The binder covered a patch of an outer membrane beta-barrel protein from a Saprospiraceae bacterium, where strands bearing valines and phenylalanines met loops rich in glycine and aspartate. All structures and outcomes here were computed by a structure prediction model, and none was tested experimentally.

Target sequence: MKRVFITLMLVAGFLGFQSAHAQFSAGAGLAYGTDSGVNGDGAIGIQARAMYQFMENIRGSANFTFFLVDDPVNFSTLNVDGHYLFLNESFLVYALAGLNLAFVSVDLGAFGDASDSELGLNLGGGIQLPITDALGLLGEVKYVIGDADQLVLTVGAIFGF

Starting binder sequence: MIKMIKKVLERLEAAADDNEEAIDALIEFVTKLASEGGGNEEFRRFLKQVLEKLKKKKEKKEAQ

This is the structural model for those sequences.
Amino acid sequence: MKRVFITLMLVAGFLGFQSAHAQFSAGAGLAYGTDSGVNGDGAIGIQARAMYQFMENIRGSANFTFFLVDDPVNFSTLNVDGHYLFLNESFLVYALAGLNLAFVSVDLGAFGDASDSELGLNLGGGIQLPITDALGLLGEVKYVIGDADQLVLTVGAIFGF
Amino acid sequence: MIKMIKKVLERLEAAADDNEEAIDALIEFVTKLASEGGGNEEFRRFLKQVLEKLKKKKEKKEAQ
Repeated sequence: MKRVFITLMLVAGFLGFQSAHAQFSAGAGLAYGTDSGVNGDGAIGIQARAMYQFMENIRGSANFTFFLVDDPVNFSTLNVDGHYLFLNESFLVYALAGLNLAFVSVDLGAFGDASDSELGLNLGGGIQLPITDALGLLGEVKYVIGDADQLVLTVGAIFGF
Repeated sequence: MIKMIKKVLERLEAAADDNEEAIDALIEFVTKLASEGGGNEEFRRFLKQVLEKLKKKKEKKEAQ
């Protein structure tokens, strides 16, 4: 009786520790930035992200978002965010804060090119819904504070490793 | 993105001094931006100012 109980407690502890410390995940999705268009309109982007859960409640996230804007303009962002996870058994809810590094370039070929980058702050949150043991869906709302204040809405698929 | 585009356009306009093909390419690009609409009134006014600077450079070049 005692040995069975102790064994179940150790297995549960080991599984909880592994789930909190062992997970790398990657994902892809679509983003909508409310000020990500060339004239300050909204734009859709494609995103790749990588995330690593450092602790039970702390996850790091990096994403690169390539916005679909017309030639000759290129617009992309790199985001490095910390997530605070409010875990429950059915889904994840998180708050985020982090950094946004935005890149704009205009390339006129041999006639000239120029680029600029700007640093901003991210504040927001999201949800992650498990679909299978290896696949989840993510929805995120992020307010970017900087020279281009905006909301960025993201939906994506997340794969665990 | 408007603030970053303003900075990039200012750099391109400044760099396009004695190159007529660069001036023409910039005039085309800025004209396209101005014709698409969107942005606020301040951005549209900025685009017109850049376009006038480029046209003045082109007139100086043609007079030479």

The starting design, a 64-residue helical minibinder, was the first reference. Its first helix lay along the target's strands from Ala102 to Glu118, its second reached target Pro72 and Phe111, and the loop after that met target Asn39.

The first variant made E21S and F29Y. Binder Glu21 had touched target Phe111, while Phe29 had rested on target Pro72, Val73 and Val106. Predicted binding was essentially unchanged. Ser21 still reached Phe111, whereas Tyr29 kept only Pro72, perhaps because its hydroxyl suited the valines poorly.

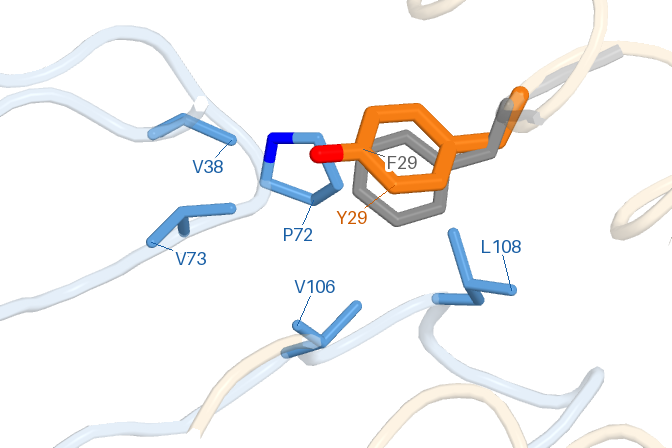
F29Y near target Pro72, Val73 and Val106, with the old side chain gray, the new one orange and target residues blue. These views use one predicted model apiece and draw its polar contacts as dashes; some don't hold up in repeat predictions, and the text doesn't count them.

L12V, E21L and A22G came next. Binder Leu12 had contacted target Val106, Asp113 and Ala114, and the other two had met target Phe111. The modelled interaction got weaker, and the binder could not be placed reliably. Valine's shorter reach or glycine's tendency to loosen a helix may have contributed.

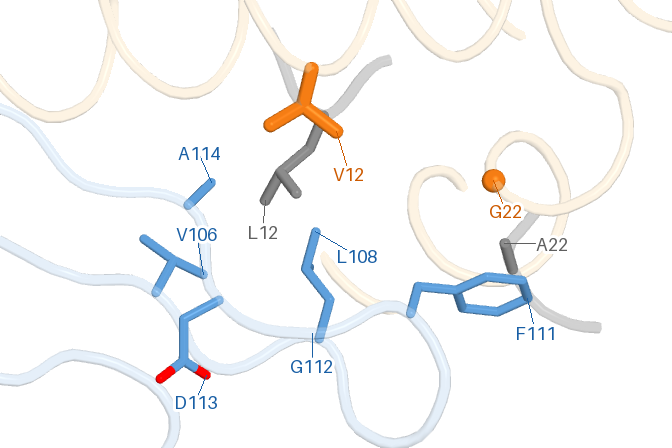
L12V and A22G near target Val106, Phe111 and Ala114.

M1I was paired with F29L, which replaced the ring on target Pro72, Val73 and Val106. Binder Met1 had hydrogen-bonded through its backbone to target Asp35 and nestled against Ser36, Gly37, Val38, Phe75 and Val104. The calculation disfavored the pair and left the binding geometry uncertain. Both replacements were hydrophobic, suggesting that shape also mattered at one or both sites.

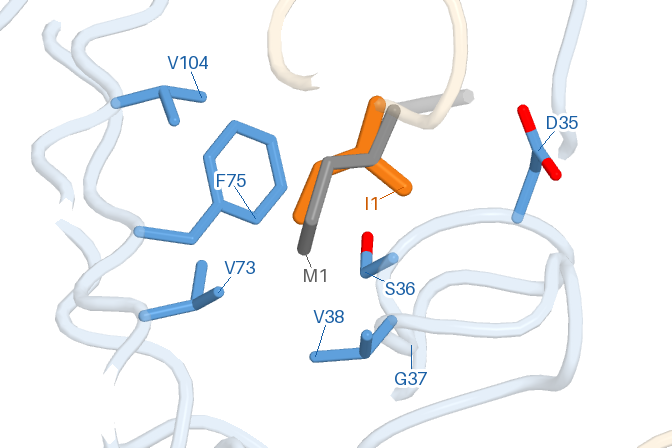
M1I among target Asp35, Val38, Phe75 and Val104.

M1F altered the same methionine, and L33K replaced a leucine lying against target Val38. This was predicted to weaken binding greatly. No dependable arrangement emerged, but a rigid ring may have crowded the methionine's site, or lysine may have brought charge too near the valine.

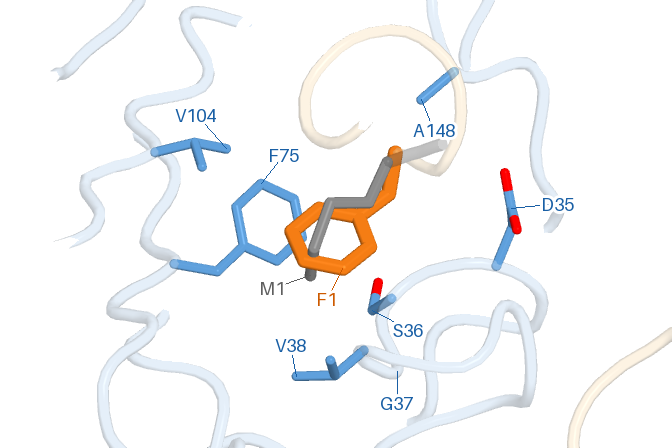
M1F beside target Val38, Phe75 and Val104.

Another variant combined M1F with V8L and F29K. Besides Met1 and Phe29, it replaced binder Val8, which had sat on target Val106, Ala114 and Ser115. The predicted effect was strongly negative, with no trustworthy placement. Resizing two nonpolar contacts while charging a third probably disrupted the fit.

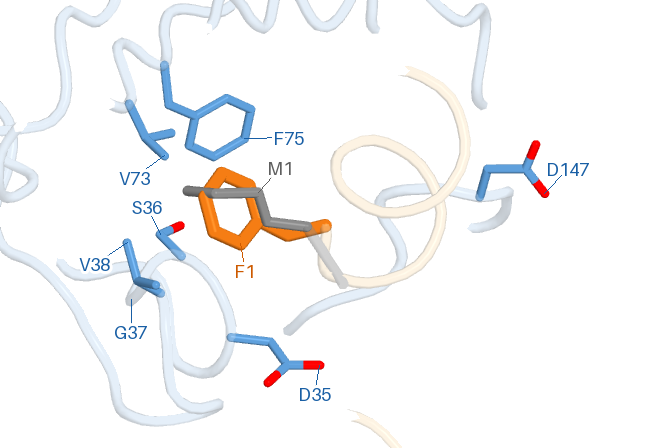
M1F near target Asp35, Val73 and Phe75.

I2V, K7R and A25I followed. Binder Ile2 had touched target Asn39 and Gly40, Lys7 had formed salt bridges with target Asp116 and Glu118, and Ala25 had met target Phe111. The calculation was indifferent. Arg7 added a bridge to target Asp147 and Ile25 reached target Leu108, but Val2 only grazed the loop and binder Leu12 lost target Asp113, so gains and losses may have cancelled.

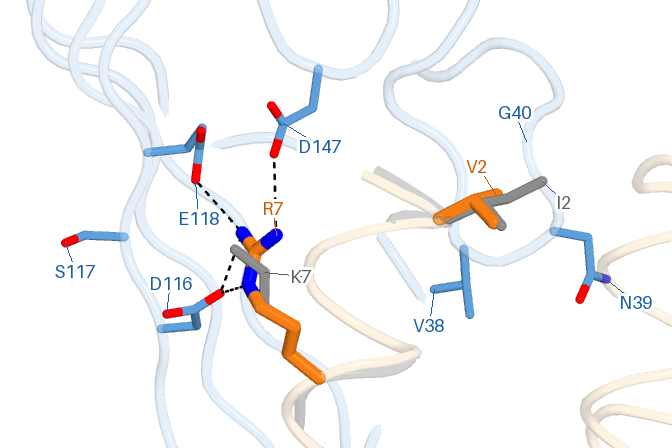
K7R and I2V with target Asn39, Gly40, Asp116, Glu118 and Asp147.

K7V and A25K changed the residues facing the target's Asp116–Glu118 pair and Phe111, respectively. The modelled interaction stayed about as strong. Val7 still touched Asp116 and Lys25 touched Phe111, but the salt bridges from binder positions 7 and 11 disappeared. Those bridges seemed dispensable here, perhaps because water competes for exposed charges.

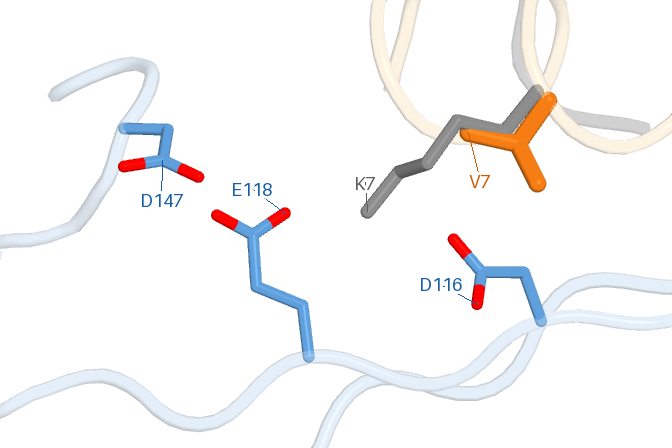
K7V opposite target Asp116 and Glu118.

I2P, G39P and N40D were then tried together. Binder Ile2 had lain against target Asn39 and Gly40, binder Gly39 had shared a backbone hydrogen bond with target Asn39, and binder Asn40 had no regular partner. The variant was predicted to strengthen binding greatly and became the reference. Pro2 touched target Gly40, Pro39 lay on target Gly40 and Asp41, and Asp40 brushed target Asn39. Binder Met1 gained a backbone hydrogen bond with target Gly37 while leaving Ser36. Proline restricts the backbone and may have preshaped the binder for this loop, though no change was isolated.

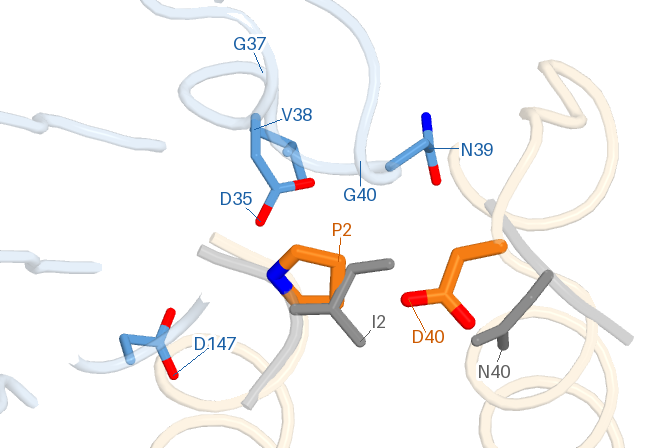
I2P and N40D by target Gly37, Asn39 and Gly40.

R11E and P39R replaced an arginine bonded to target Asp116 and the Ser115 backbone, and the proline on target Gly40 and Asp41. The predicted effect was negative. Glu11 only touched target Ala114, while Arg39 bridged to target Asp35 and Asp41 and bonded to the Gly40 backbone. The new bonds apparently did not offset a looser loop, an acid near Asp116, or both.

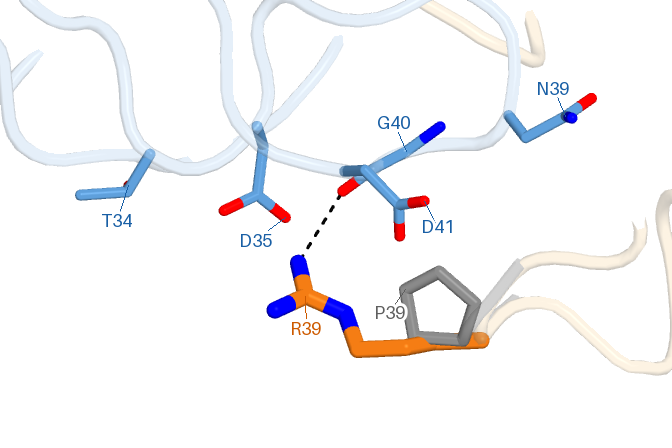
P39R with target Asp35, Gly40 and Asp41.

K7H, V8Q and L12N changed one face of the first helix. Binder Lys7 had paired with target Asp116 and Glu118, while Val8 and Leu12 had covered target Val106 and Ala114. Modelled binding became much weaker, and the binder's position was unresolved. Burying polar amides against that nonpolar patch was a likely cost.

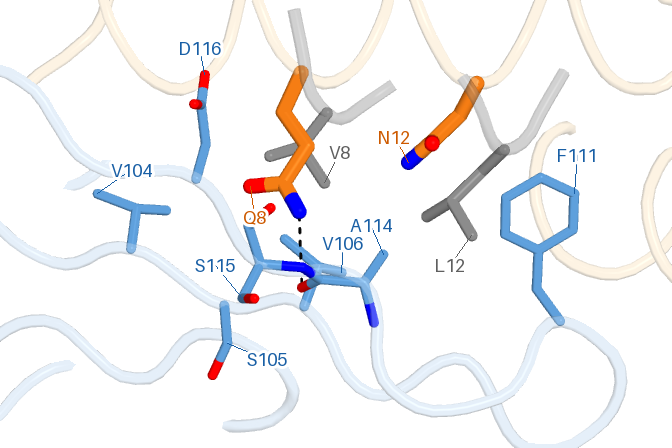
V8Q and L12N over target Val106 and Ala114.

K3N was joined with K7R. Binder Lys3 had touched target Asp147 and bonded to its backbone, and Lys7 had bridged to target Asp116 and Glu118. The calculation favored this variant, which became the reference. Asn3 stayed against Asp147, and Arg7 engaged all three acids. Since K7R had appeared earlier in a neutral variant, the benefit may have depended on the shorter neighbor or the prolines.

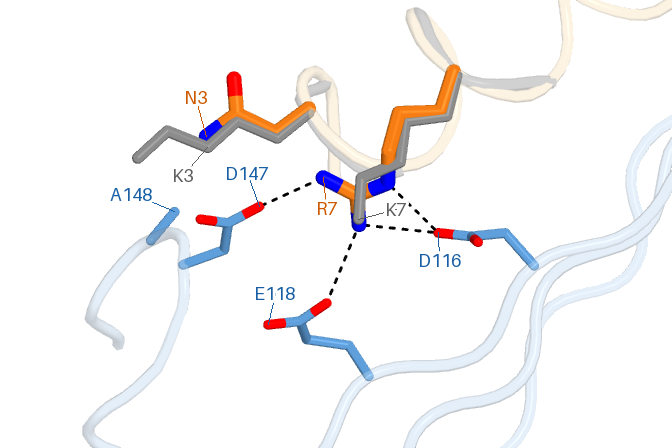
K7R and K3N near target Asp116, Glu118 and Asp147.

P2D, R7Y and L33Q replaced the residues touching, respectively, target Asn39 and Gly40, those three acids, and target Val38. A large loss of binding was predicted. Asp2 bonded to the target loop's backbone, but Tyr7 made no salt bridges and Gln33 only skimmed Val38 and Asn39. Binder Met1 lost a backbone bond with target Asp35, and both it and Ile5 left target Val73, suggesting that the N-terminus had shifted.

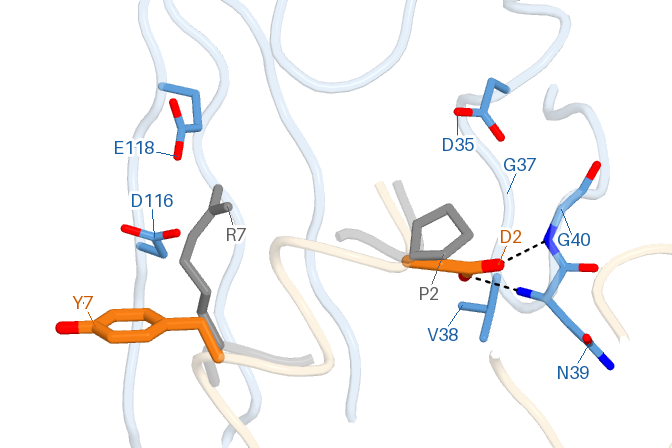
P2D and R7Y with target Asn39, Gly40, Asp116 and Glu118.

M4G, R11H and F43I came together. Binder Met4 had spanned target Ala102 to Val104 and Asp116 to Glu118, Arg11 had bonded to target Ser115 and Asp116, and Phe43 had leaned on target Asn39. The modelled interaction got far weaker, with no reliable geometry. Removing methionine's broad contact was a plausible cause, though the other changes could have shared in it.

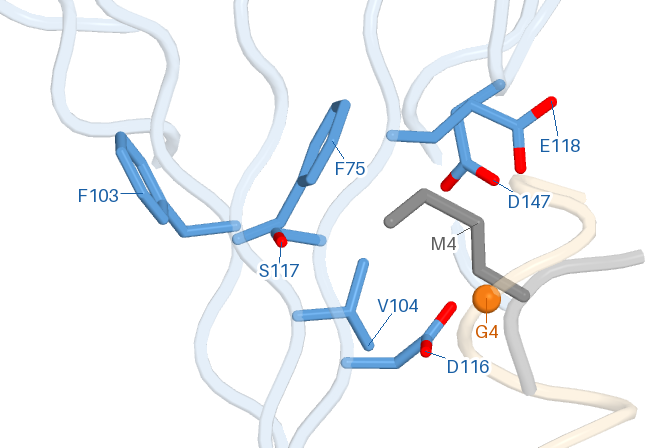
M4G above target Phe103, Val104 and Asp116.

N3R, G37R and F43H altered a contact with target Asp147, a glancing one with target Asn39, and the ring against that same asparagine. They were strongly disfavored by the calculation. Arg3 bonded to the backbone of target Gly146 and Asp147, His43 bonded to Asn39, and Arg37 found no steady partner. Meanwhile binder Met1 lost a bond to target Asp35, Met4 left Phe103 and Ile5 left Val73, so the new polar contacts may have come at the expense of the first helix's fit.

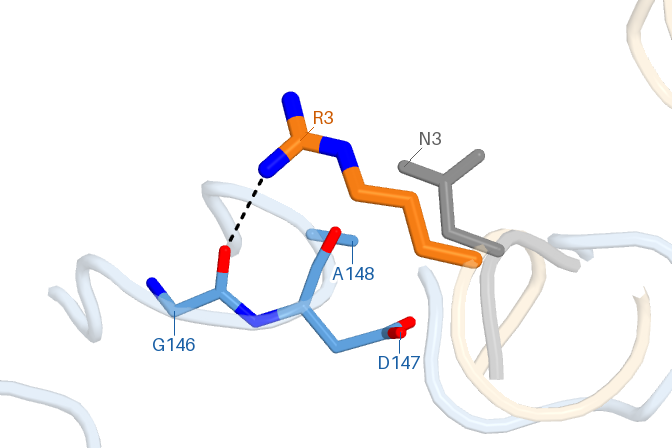
N3R beside target Gly146, Asp147 and Ala148.

N3E and F43V revisited the residues against target Asp147 and Asn39. Predicted binding fell sharply. Glu3 put a negative charge beside Asp147, Val43 no longer held a contact, and binder Met1 left target Val73. Repulsion, loss of the ring's support, or both could have been responsible.

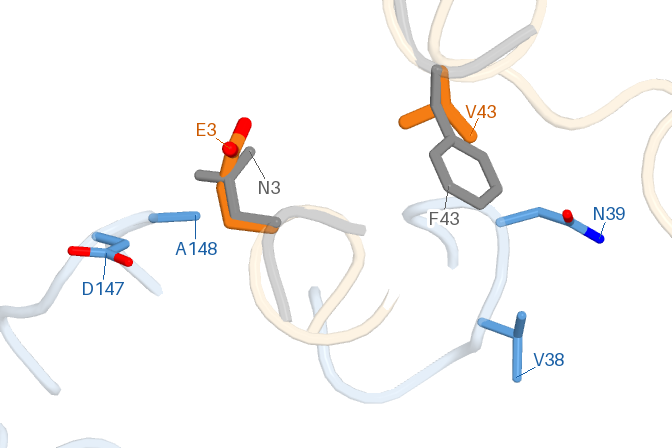
N3E and F43V with target Asn39 and Asp147.

In R11K, A15Q and D17G, only the arginine had steady target partners, Ser115 and Asp116. The modelled interaction grew stronger, and this variant was carried forward as the reference. Lys11 kept both bonds and added target Ala114, Gln15 bonded to the backbone of target Asp113, and Gly17 stayed clear of the target. Binder Lys32 also gained a bond to the backbone of target Asp71. Extending the first helix's contacts may have helped, as may a glycine easing the following turn.

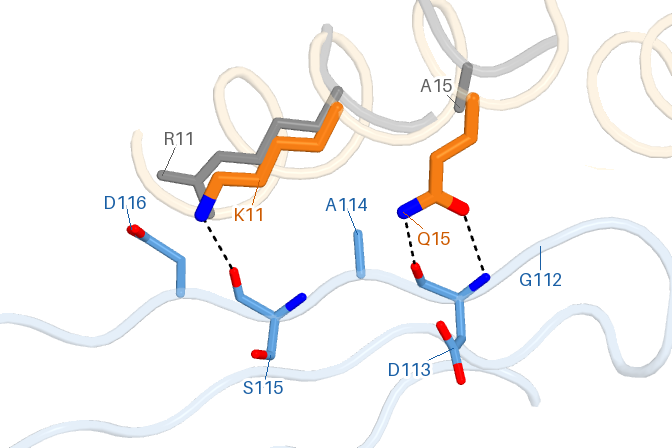
R11K and A15Q along target Asp113 to Asp116.

L33Q and E36K replaced the leucine on target Val38 and a glutamate that bonded to target Asn39 but lay near target Asp70. The predicted effect was neutral, and the reference stood. Lys36 formed a salt bridge with Asp70, while Gln33 made only faint contact and binder Ile5 left target Val73. Better charge pairing may have balanced poorer packing.

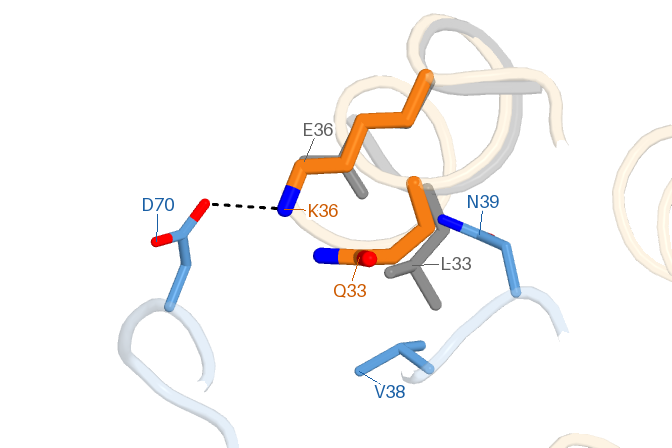
E36K and L33Q near target Val38, Asn39 and Asp70.

P2L, N3K and P39G removed both prolines from the target's Asn39–Asp41 loop and changed the asparagine at target Asp147. This was predicted to weaken binding severely. Leu2 and Lys3 kept those positions' partners, and Gly39 regained its backbone bond with target Asn39. However, binder Met1 lost its backbone pairing with target Asp35 and Gly37, consistent with the prolines having helped to position it.

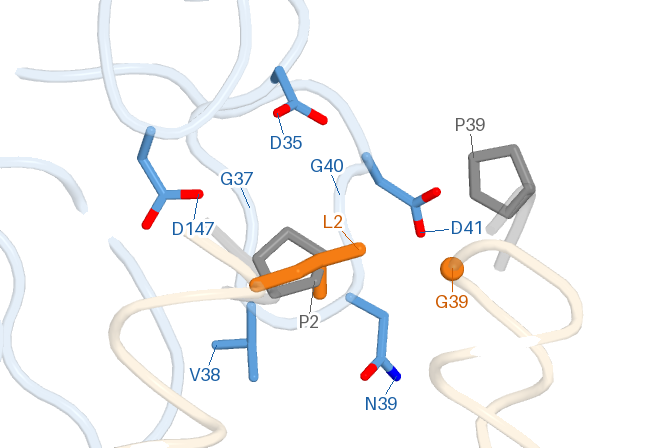
P2L and P39G beside target Asp35, Gly37 and Asn39 to Asp41.

The best design carried I2P, K3N, K7R, R11K, A15Q, D17G, G39P and N40D. It had a confidently modelled interface and was predicted to bind far more strongly than the start.

Final binder sequence: MPNMIKRVLEKLEAQAGDNEEAIDALIEFVTKLASEGGPDEEFRRFLKQVLEKLKKKKEKKEAQ

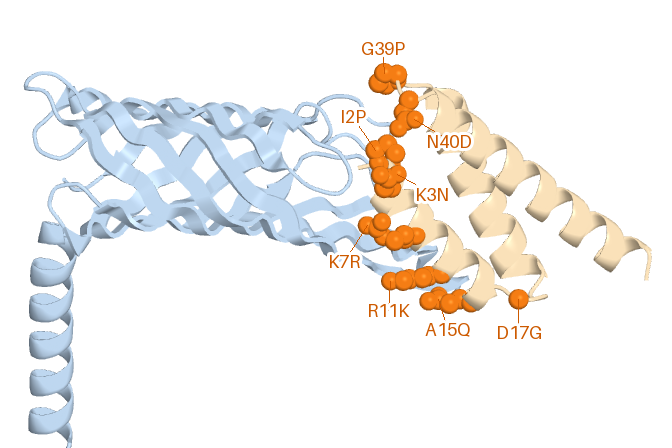
The final complex, with the target pale blue, the binder pale orange and side chains that differ from the start as orange spheres.

With the caution that changes were always tested in groups, the predictions favored a binder that kept its nonpolar core of contacts: Met1 among target Val38, Phe75 and Val104, Met4 across the strands, Val8 and Leu12 over target Val106 and Ala114, and an aromatic ring at position 29 by target Pro72. At the target loop from Asp35 to Asp41, they favored backbone pairing from Met1, prolines at binder positions 2 and 39, and Phe43 against target Asn39. Along the acidic edge they favored a small neutral Asn3, basic Arg7 and Lys11, and Gln15 reaching the target backbone. Binder positions 21, 25 and 36 appeared more tolerant.

The calculations argued against reshaping Met1, stripping away Met4, making positions 8 and 12 polar, removing the prolines or placing acids at binder positions 3 and 11. Extra hydrogen bonds and salt bridges did not rescue predicted binding when the N-terminus lost its fit.